The target was a primosomal protein from Actinomycetota.

Target sequence: MAQDPRNALSQLMAALERHLEAVSSKRNDDDATVEQAYYQLEDAFLNYEEALGEKYGEYLPIALAEDEE

Starting antibody Fv, numbered sequentially along each chain: VH: QVQLPESGPRLVKPSETLSLTCSVSGESVSTIGVYWTWIRQHPGKGLEWIGNILNGRIKSYSPSLKTRLTISIDTSKNQFYLRLNSATAADTAVYYCARSAYIRDSSGRLHRVMSVWGQGTTVTVSS VL: DIVMTQSPLSLPVTPGEPASISCRSSQSLQNQFGKNYLDWYLQKPGQSPQLLIYLASKRFSGVPDRFSGSGSGTYFTLKISRVEAEDVGVYYCMQTLEFPRTFGQGTKVEIK

Folding the sequences together gives this model.
Amino acid sequence: MAQDPRNALSQLMAALERHLEAVSSKRNDDDATVEQAYYQLEDAFLNYEEALGEKYGEYLPIALAEDEE
Amino acid sequence: QVQLPESGPRLVKPSETLSLTCSVSGESVSTIGVYWTWIRQHPGKGLEWIGNILNGRIKSYSPSLKTRLTISIDTSKNQFYLRLNSATAADTAVYYCARSAYIRDSSGRLHRVMSVWGQGTTVTVSS
Amino acid sequence: DIVMTQSPLSLPVTPGEPASISCRSSQSLQNQFGKNYLDWYLQKPGQSPQLLIYLASKRFSGVPDRFSGSGSGTYFTLKISRVEAEDVGVYYCMQTLEFPRTFGQGTKVEIK
């Protein structure tokens, strides 16, 4: 079900690079490119954490803010 | 419990600036991973995403409004703001603020949802 | 921008009967991991929108199980298995794949 952790890691690394590029190229008040890159990075991070947890029972030392209830 | 009451003038004259405030309670407006969002609803029509501010600093605007639109934040008052310059009758709407953040589902996975909305405030643009 | 098109725009219903609302997007809402970035909202009369379904098929906390979402790619459906009087209002789909976020036009559900 979950992706292989090595492949998920590669996708997360690529998303991190795209996010850094978007941030370093940021201009003006409208940061739609940065927001999209952030959103895609979130997706890749959650995918990698799922893959890591399913195959190895391991988690990252990063907590995301959640809604209550 | 996060609550998001909107406030501001109910009547705005054409060509003036529409200014609204969303007061955030139950959470810091600077919380990482949260999109603080403005959405509007025109009379007899549907919902339109206007823009948001992410992580207290990263702004994104609807392309159709971005030349007139500013979203900003005041961390000391725990508020975020909408300014829409050069108002016209087409800007008449109910304006909502909303919060997009993570929830955890029954399997323990995190997902982003926009589940917390203000009550809405009606703004009319007319002479 | 991704254009969202709902059908029907007006849906008169009889309590106890099923109802179905469709939402079509101008491009696929599926990401590279197979998630479909489509949420459904209900706006009851005089209220703010409330989330019903996220990621096309996941029911938000507190939403009755008579509501179900399905679909993938460019076509999505919200179904109510047995409509109740409290289900009246305007239903919206919203794509969450990319910015700007965009909504369908809304489907007004009324008791006939």

All structures and changes in binding described here were computed predictions, and none was confirmed by measurement.

The first step, light Asn31Lys in CDR-L1, was predicted to impair binding. The asparagine had formed a hydrogen bond with target Asp43. Lysine might seem a natural partner for an aspartate, but its longer side chain may not have fitted the space. The variant could not be placed reliably on the target, so that remained a guess, and the starting design stayed as the parent.

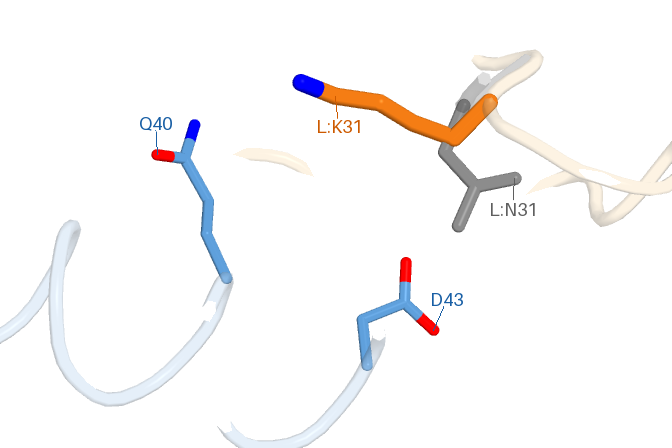
Light Asn31Lys overlaid on the parent's pose near target Gln40 and Asp43, with the old side chain in gray, the new one in orange and target residues in blue. Dashes in these pictures mark polar contacts in a single prediction; the text counts only contacts that most of the models share.

Light Arg101Asp, in CDR-L3, also reduced predicted binding and was dropped. The arginine had lain against target Tyr39 and hydrogen-bonded to it. No dependable model of the new complex emerged, but a short, negative side chain was probably a poor substitute on such an acidic target.

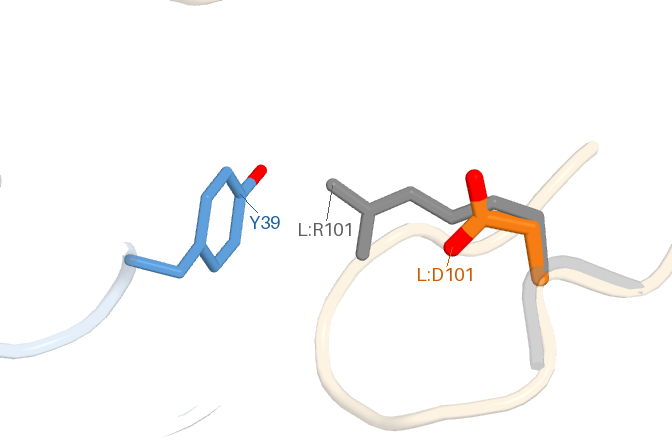
Light Arg101Asp overlaid on the parent's pose beside target Tyr39.

Pairing light Asn31Ala with light Phe33Asn was predicted to be deleterious, and neither was kept. Alanine could not supply the hydrogen bond to target Asp43, and asparagine lacked the ring that had covered target Gln11, Asp43, Ala44 and Asn47. Either loss could have mattered, and the variant's binding geometry was uncertain.

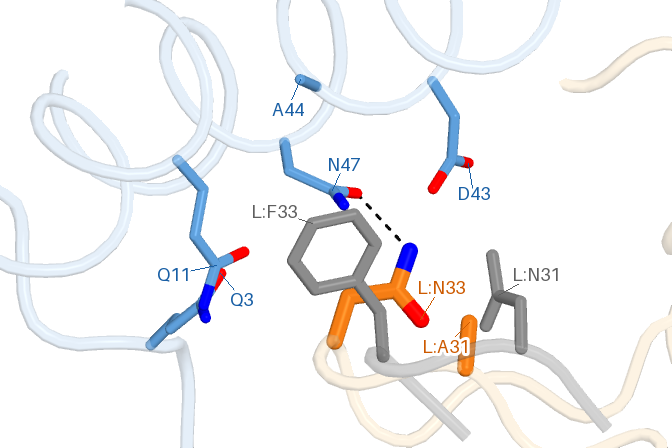
Light Asn31Ala and Phe33Asn with target Gln3, Gln11, Asp43, Ala44 and Asn47.

Heavy Ile58Arg with heavy Arg112Leu came out behind in the prediction. In the parent, the CDR-H2 isoleucine rested against target Asp31, Val34 and Glu35, while the CDR-H3 arginine made a salt bridge with target Glu42. Leucine could not form that bridge, though without a trustworthy pose or separate tests the cause stayed open. The parent was retained.

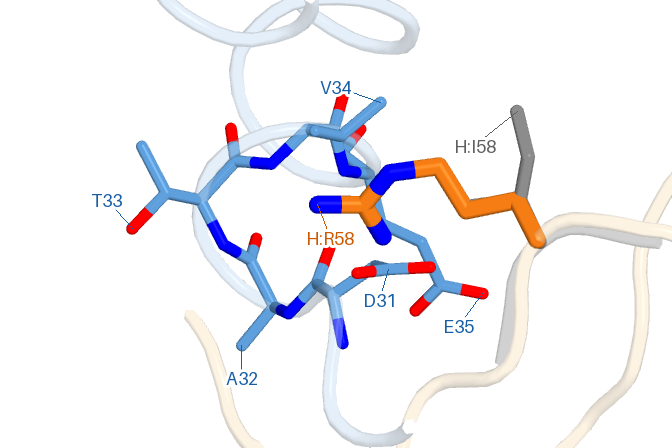
Heavy Ile58Arg overlaid on the parent's pose beside target Asp31 through Glu35.

The next step combined heavy Arg99Lys, heavy Arg104Glu and light Ser61Val, and predicted binding was essentially unchanged. The lysine preserved a salt bridge to target Asp67, and the valine, like the serine, only grazed target Glu69. Heavy Glu104 replaced a salt bridge to target Glu66 with two neighboring negative charges. New contacts from heavy Ser60 to target Glu35 and from light Phe99 to target Gln36 may have offset that repulsion. The mutations were not carried forward.

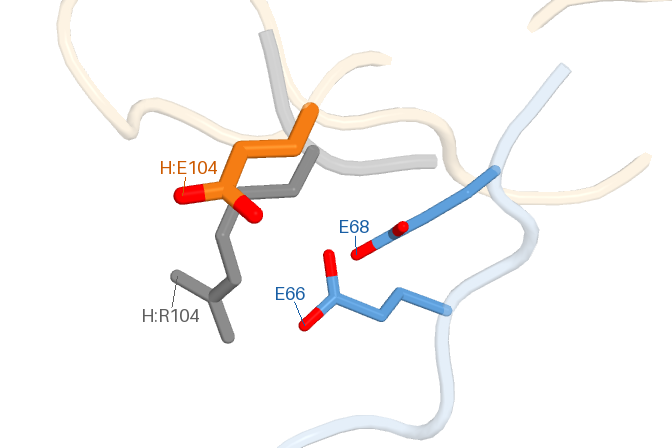
Heavy Arg104Glu with target Glu66 and Glu68.

Light Tyr37Arg, in CDR-L1, was predicted to improve binding. The tyrosine's hydrogen bond to target Asp43 became a salt bridge, suggesting that this helical aspartate was better served by a positive charge than by a neutral hydroxyl at this position. Nearby, light Lys35 gained a salt bridge to target Glu50, while heavy Ser60 lost its packing against target Glu35. This variant became the parent.

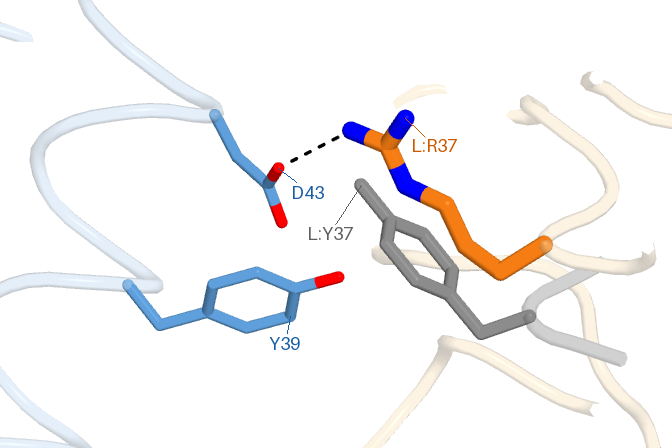
Light Tyr37Arg with target Tyr39 and Asp43.

Heavy Thr31Val, Leu54Ile and Leu110Arg together came out ahead in the prediction, and all were kept. In CDR-H3, heavy Leu110 had made hydrophobic contact with target Leu46 and Leu64. The arginine stayed against target Leu64, formed salt bridges with target Glu49 and Glu66, and hydrogen-bonded to the backbone of target Ile62. Its long stem and charged tip seemed well suited to a greasy patch ringed by acids. Heavy Val31 met target Ala65, where the threonine had had no stable partner, and heavy Ile54 reached target Tyr39 as well as Tyr38.

The binding pose also moved. Heavy Ile32 settled against target Leu64 and made a main-chain hydrogen bond with target Ala65, and heavy Tyr35 gained a hydrogen bond to target Glu42. Some contacts with target Glu35 and Tyr38 were lost. The gain could not be assigned to any one mutation.

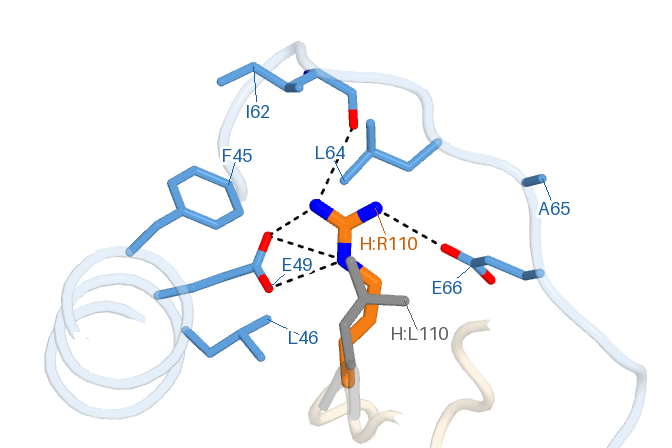
Heavy Leu110Arg with target residues including Leu46, Glu49, Ile62, Leu64 and Glu66.

With heavy Ser115Asn and light Lys35Arg, predicted binding was reduced, so the parent stood. Both replacements kept the old interactions, a hydrogen bond to target Asp67 and a salt bridge to target Glu50, respectively. Elsewhere, heavy Ile58 gained contact with target Glu35 and heavy Arg109 lost its packing against target Gly53. These small differences did not clearly explain the result.

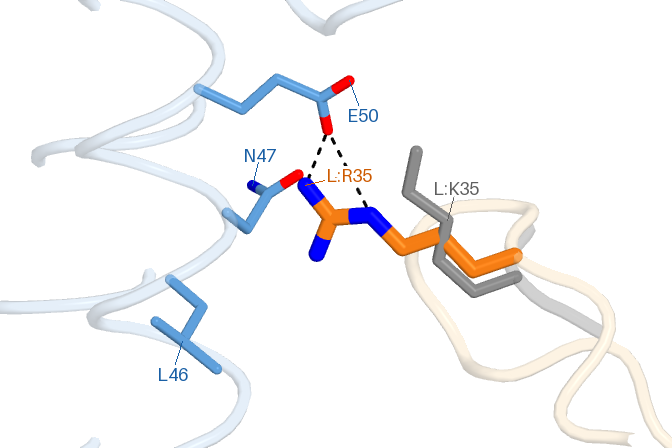
Light Lys35Arg with target Leu46, Asn47 and Glu50.

Heavy Glu27Leu with heavy His111Arg was predicted to be beneficial. The CDR-H3 histidine had made no lasting contact, whereas the arginine reached target Glu50 to form a salt bridge. The CDR-H1 glutamate had only brushed target Ala65, and the leucine found no consistent partner. Heavy Arg110 also shifted its packing from target Glu66 to Leu46. The new bridge was a plausible cause, but removing a negative charge near an acidic target may have helped too. Both mutations joined the parent.

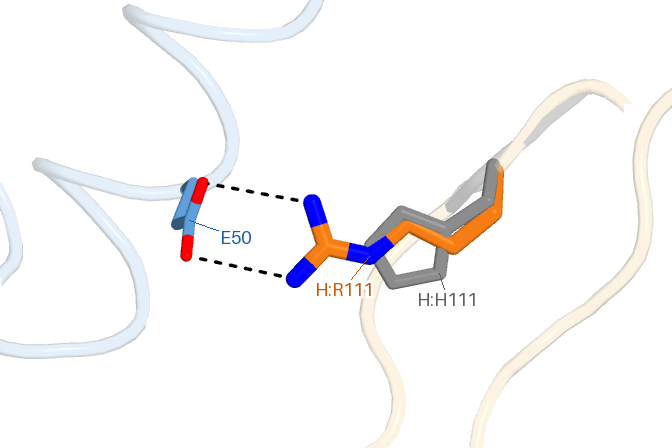
Heavy His111Arg with target Glu50.

A step combining heavy Ser60Arg, heavy Tyr102Met and light Phe33Leu sharply reduced predicted binding and was discarded. Heavy Ser60 had hydrogen-bonded to target Glu35 and Tyr39; the bulkier arginine bonded to target Gln36 instead and leaned on Tyr39. The methionine kept the tyrosine's contacts with target Leu46, Leu64 and the Asp67 backbone, but lost those with Glu42, including a hydrogen bond. Light Leu33 kept only target Asn47 from the ring's footprint and otherwise touched Gln3 and Glu50. Several disrupted fits probably added up.

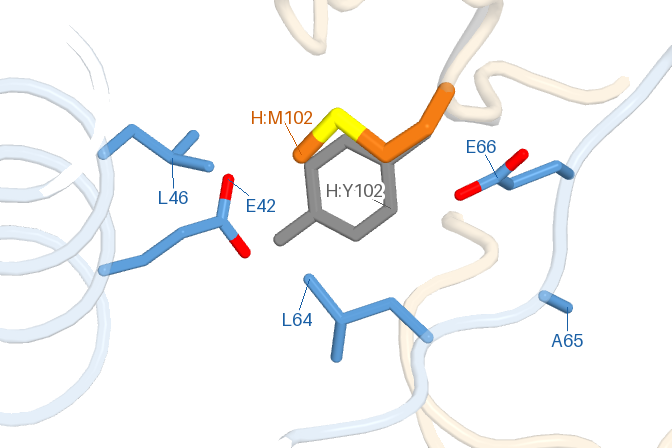
Heavy Tyr102Met with target Glu42, Leu46, Leu64, Ala65 and Glu66.

Heavy Ile54Met, heavy Ala101Lys and light Phe99Val came out far behind the parent in the prediction. The methionine held target Tyr38 but let go of Tyr39, and the small valine only skimmed that same Tyr39, against which the phenylalanine had rested. The lysine lay near target Glu66 and Asp67 without forming a salt bridge. The pose changed, costing heavy Ile32 its hold on target Leu64 and Ala65, and heavy Tyr35 its hydrogen bond to target Glu42. Poorer packing around target Tyr39 may have contributed, and the set was dropped.

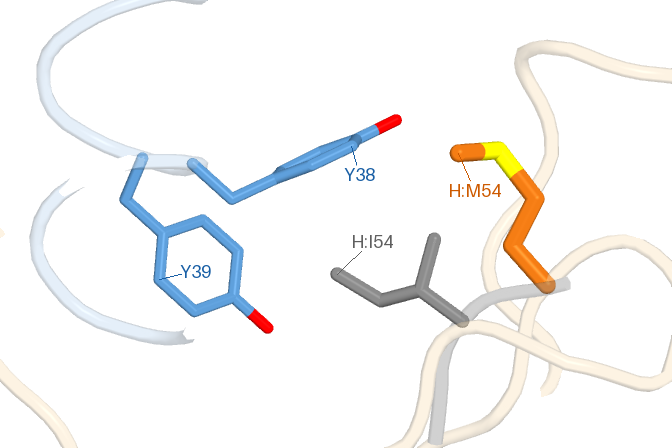
Heavy Ile54Met with target Tyr38 and Tyr39.

Heavy Arg57Asp, light Phe33Thr and light Phe60Trp were predicted to be strongly deleterious and were not kept. The aspartate removed a positive charge close to target Lys26, and the tryptophan made fuller contact with target Glu69, both seemingly helpful. However, the threonine touched only target Asn47, giving up Gln11, Asp43 and Ala44. The main-chain bond from heavy Ile32 to target Ala65 also disappeared, as did the contact between heavy Ile54 and target Tyr39. Losing the light Phe33 ring was a likely contributor, though it was not tested alone.

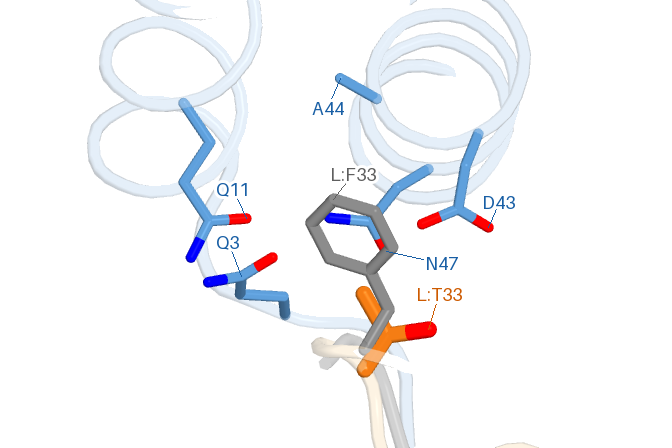
Light Phe33Thr with target Gln3, Gln11, Asp43, Ala44 and Asn47.

Heavy Ser60Arg, this time with heavy Tyr102Arg and light Phe99Tyr, was predicted to impair binding severely. The parent's residues had all been engaged: the serine with target Glu35 and Tyr39, the tyrosine with target Glu42, Leu46, Leu64 and Asp67, and the phenylalanine with target Tyr39. The new contacts could not be modelled with confidence, but extra positive charge apparently did not make up for disturbing these sites. The parent remained.

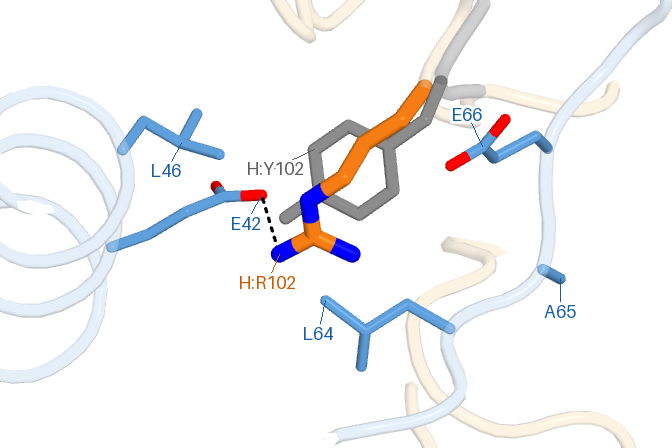
Heavy Tyr102Arg with target Glu42, Leu46, Leu64, Ala65 and Glu66.

Heavy Ser60Asn, Arg99Tyr and Arg109Phe greatly reduced predicted binding and were set aside. The asparagine touched target Glu35 without reproducing the serine's hydrogen bonds. The aromatic rings lay against the same target residues as the arginines had, but the salt bridges to target Asp67 and Glu54 were gone, along with a hydrogen bond to the Gly53 backbone. Heavy Ile32 also came away from target Leu64 and Ala65. Packing alone seemed a poor replacement for these polar interactions.

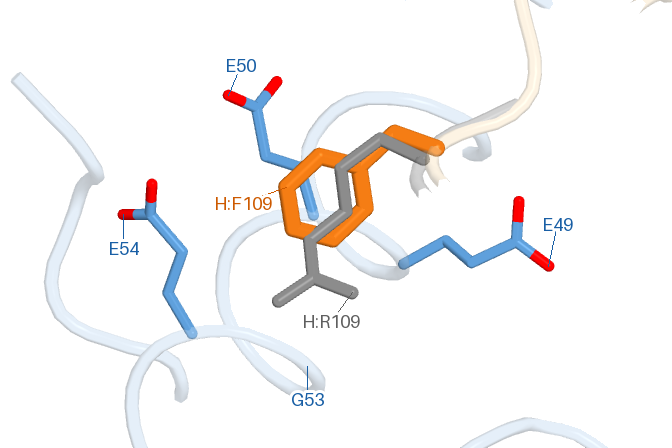
Heavy Arg109Phe with target Glu49, Glu50, Gly53 and Glu54.

Heavy Arg57Gly with the reversion light Arg37Tyr fell behind in the prediction, leaving the parent in place. Glycine removed the like-charge pairing with target Lys26, while tyrosine turned the salt bridge to target Asp43 back into a hydrogen bond. The result agreed with the earlier predicted gain from light Tyr37Arg alone, although a more flexible CDR-H2 could also have played a part.

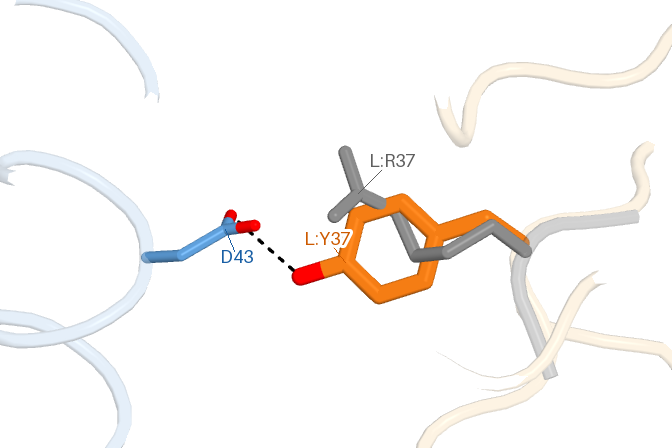
Light Arg37Tyr with target Asp43.

Heavy Arg112Lys was predicted to be neutral and was not adopted. The lysine maintained the salt bridge to target Glu42, suggesting that charge mattered more here than the shape of the group carrying it. Heavy Tyr102 gained contact with target Glu66, and heavy Ile32 lost target Leu64 and Ala65, so that loss alone was unlikely to explain the large drops in other steps.

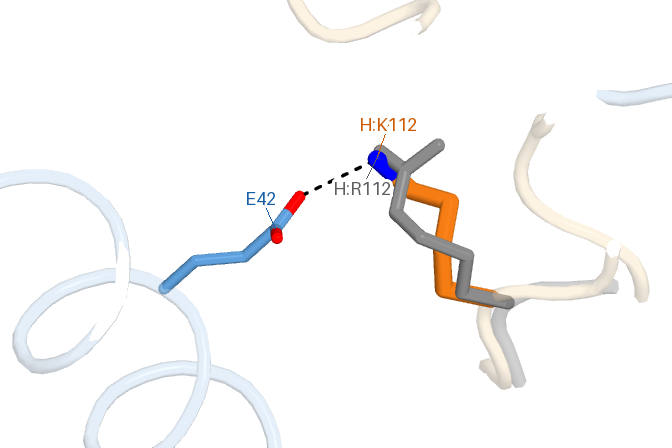
Heavy Arg112Lys with target Glu42.

The best design carried light Tyr37Arg and heavy Glu27Leu, Thr31Val, Leu54Ile, Leu110Arg and His111Arg. Its predicted binding was greatly improved over the start, and its interface was modelled with confidence.

Final sequence: VH: QVQLPESGPRLVKPSETLSLTCSVSGLSVSVIGVYWTWIRQHPGKGLEWIGNIINGRIKSYSPSLKTRLTISIDTSKNQFYLRLNSATAADTAVYYCARSAYIRDSSGRRRRVMSVWGQGTTVTVSS VL: DIVMTQSPLSLPVTPGEPASISCRSSQSLQNQFGKNRLDWYLQKPGQSPQLLIYLASKRFSGVPDRFSGSGSGTYFTLKISRVEAEDVGVYYCMQTLEFPRTFGQGTKVEIK

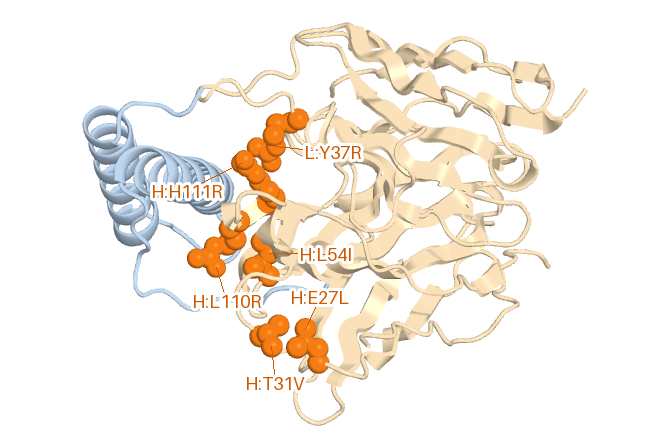
The whole final complex, with the target in pale blue, the antibody in pale orange and side chains that differ from the start as orange spheres.

Overall, the predictions favored positive side chains placed within reach of particular target acids. In CDR-H3, heavy Arg99 paired with target Asp67, heavy Arg109 with target Glu54, heavy Arg110 with target Glu49 and Glu66, heavy Arg111 with target Glu50, and heavy Arg112 with target Glu42. Lysine appeared acceptable at heavy 99 and 112, and the bridge from heavy 104 seemed dispensable. Light Arg37, facing target Asp43, gave the only gain traced to a single mutation.

Among those charges, the favored designs kept aromatic and hydrophobic contacts: heavy Tyr102 across target Glu42, Leu46 and Leu64, light Phe33 over target Asp43 and Ala44, and light Phe99 and heavy Ile54 around target Tyr39. They also kept a small hydrogen-bonding serine at heavy 60. The evidence for these came from combined mutations and was therefore less direct.

The predictions argued against shrinking those rings, enlarging heavy Ser60, or trading the CDR-H3 salt bridges for uncharged packing. In the starting design, they also disfavored aspartate at light 101 and lysine at light 31, so even on this acidic target, positive charge appeared to help only where it fitted.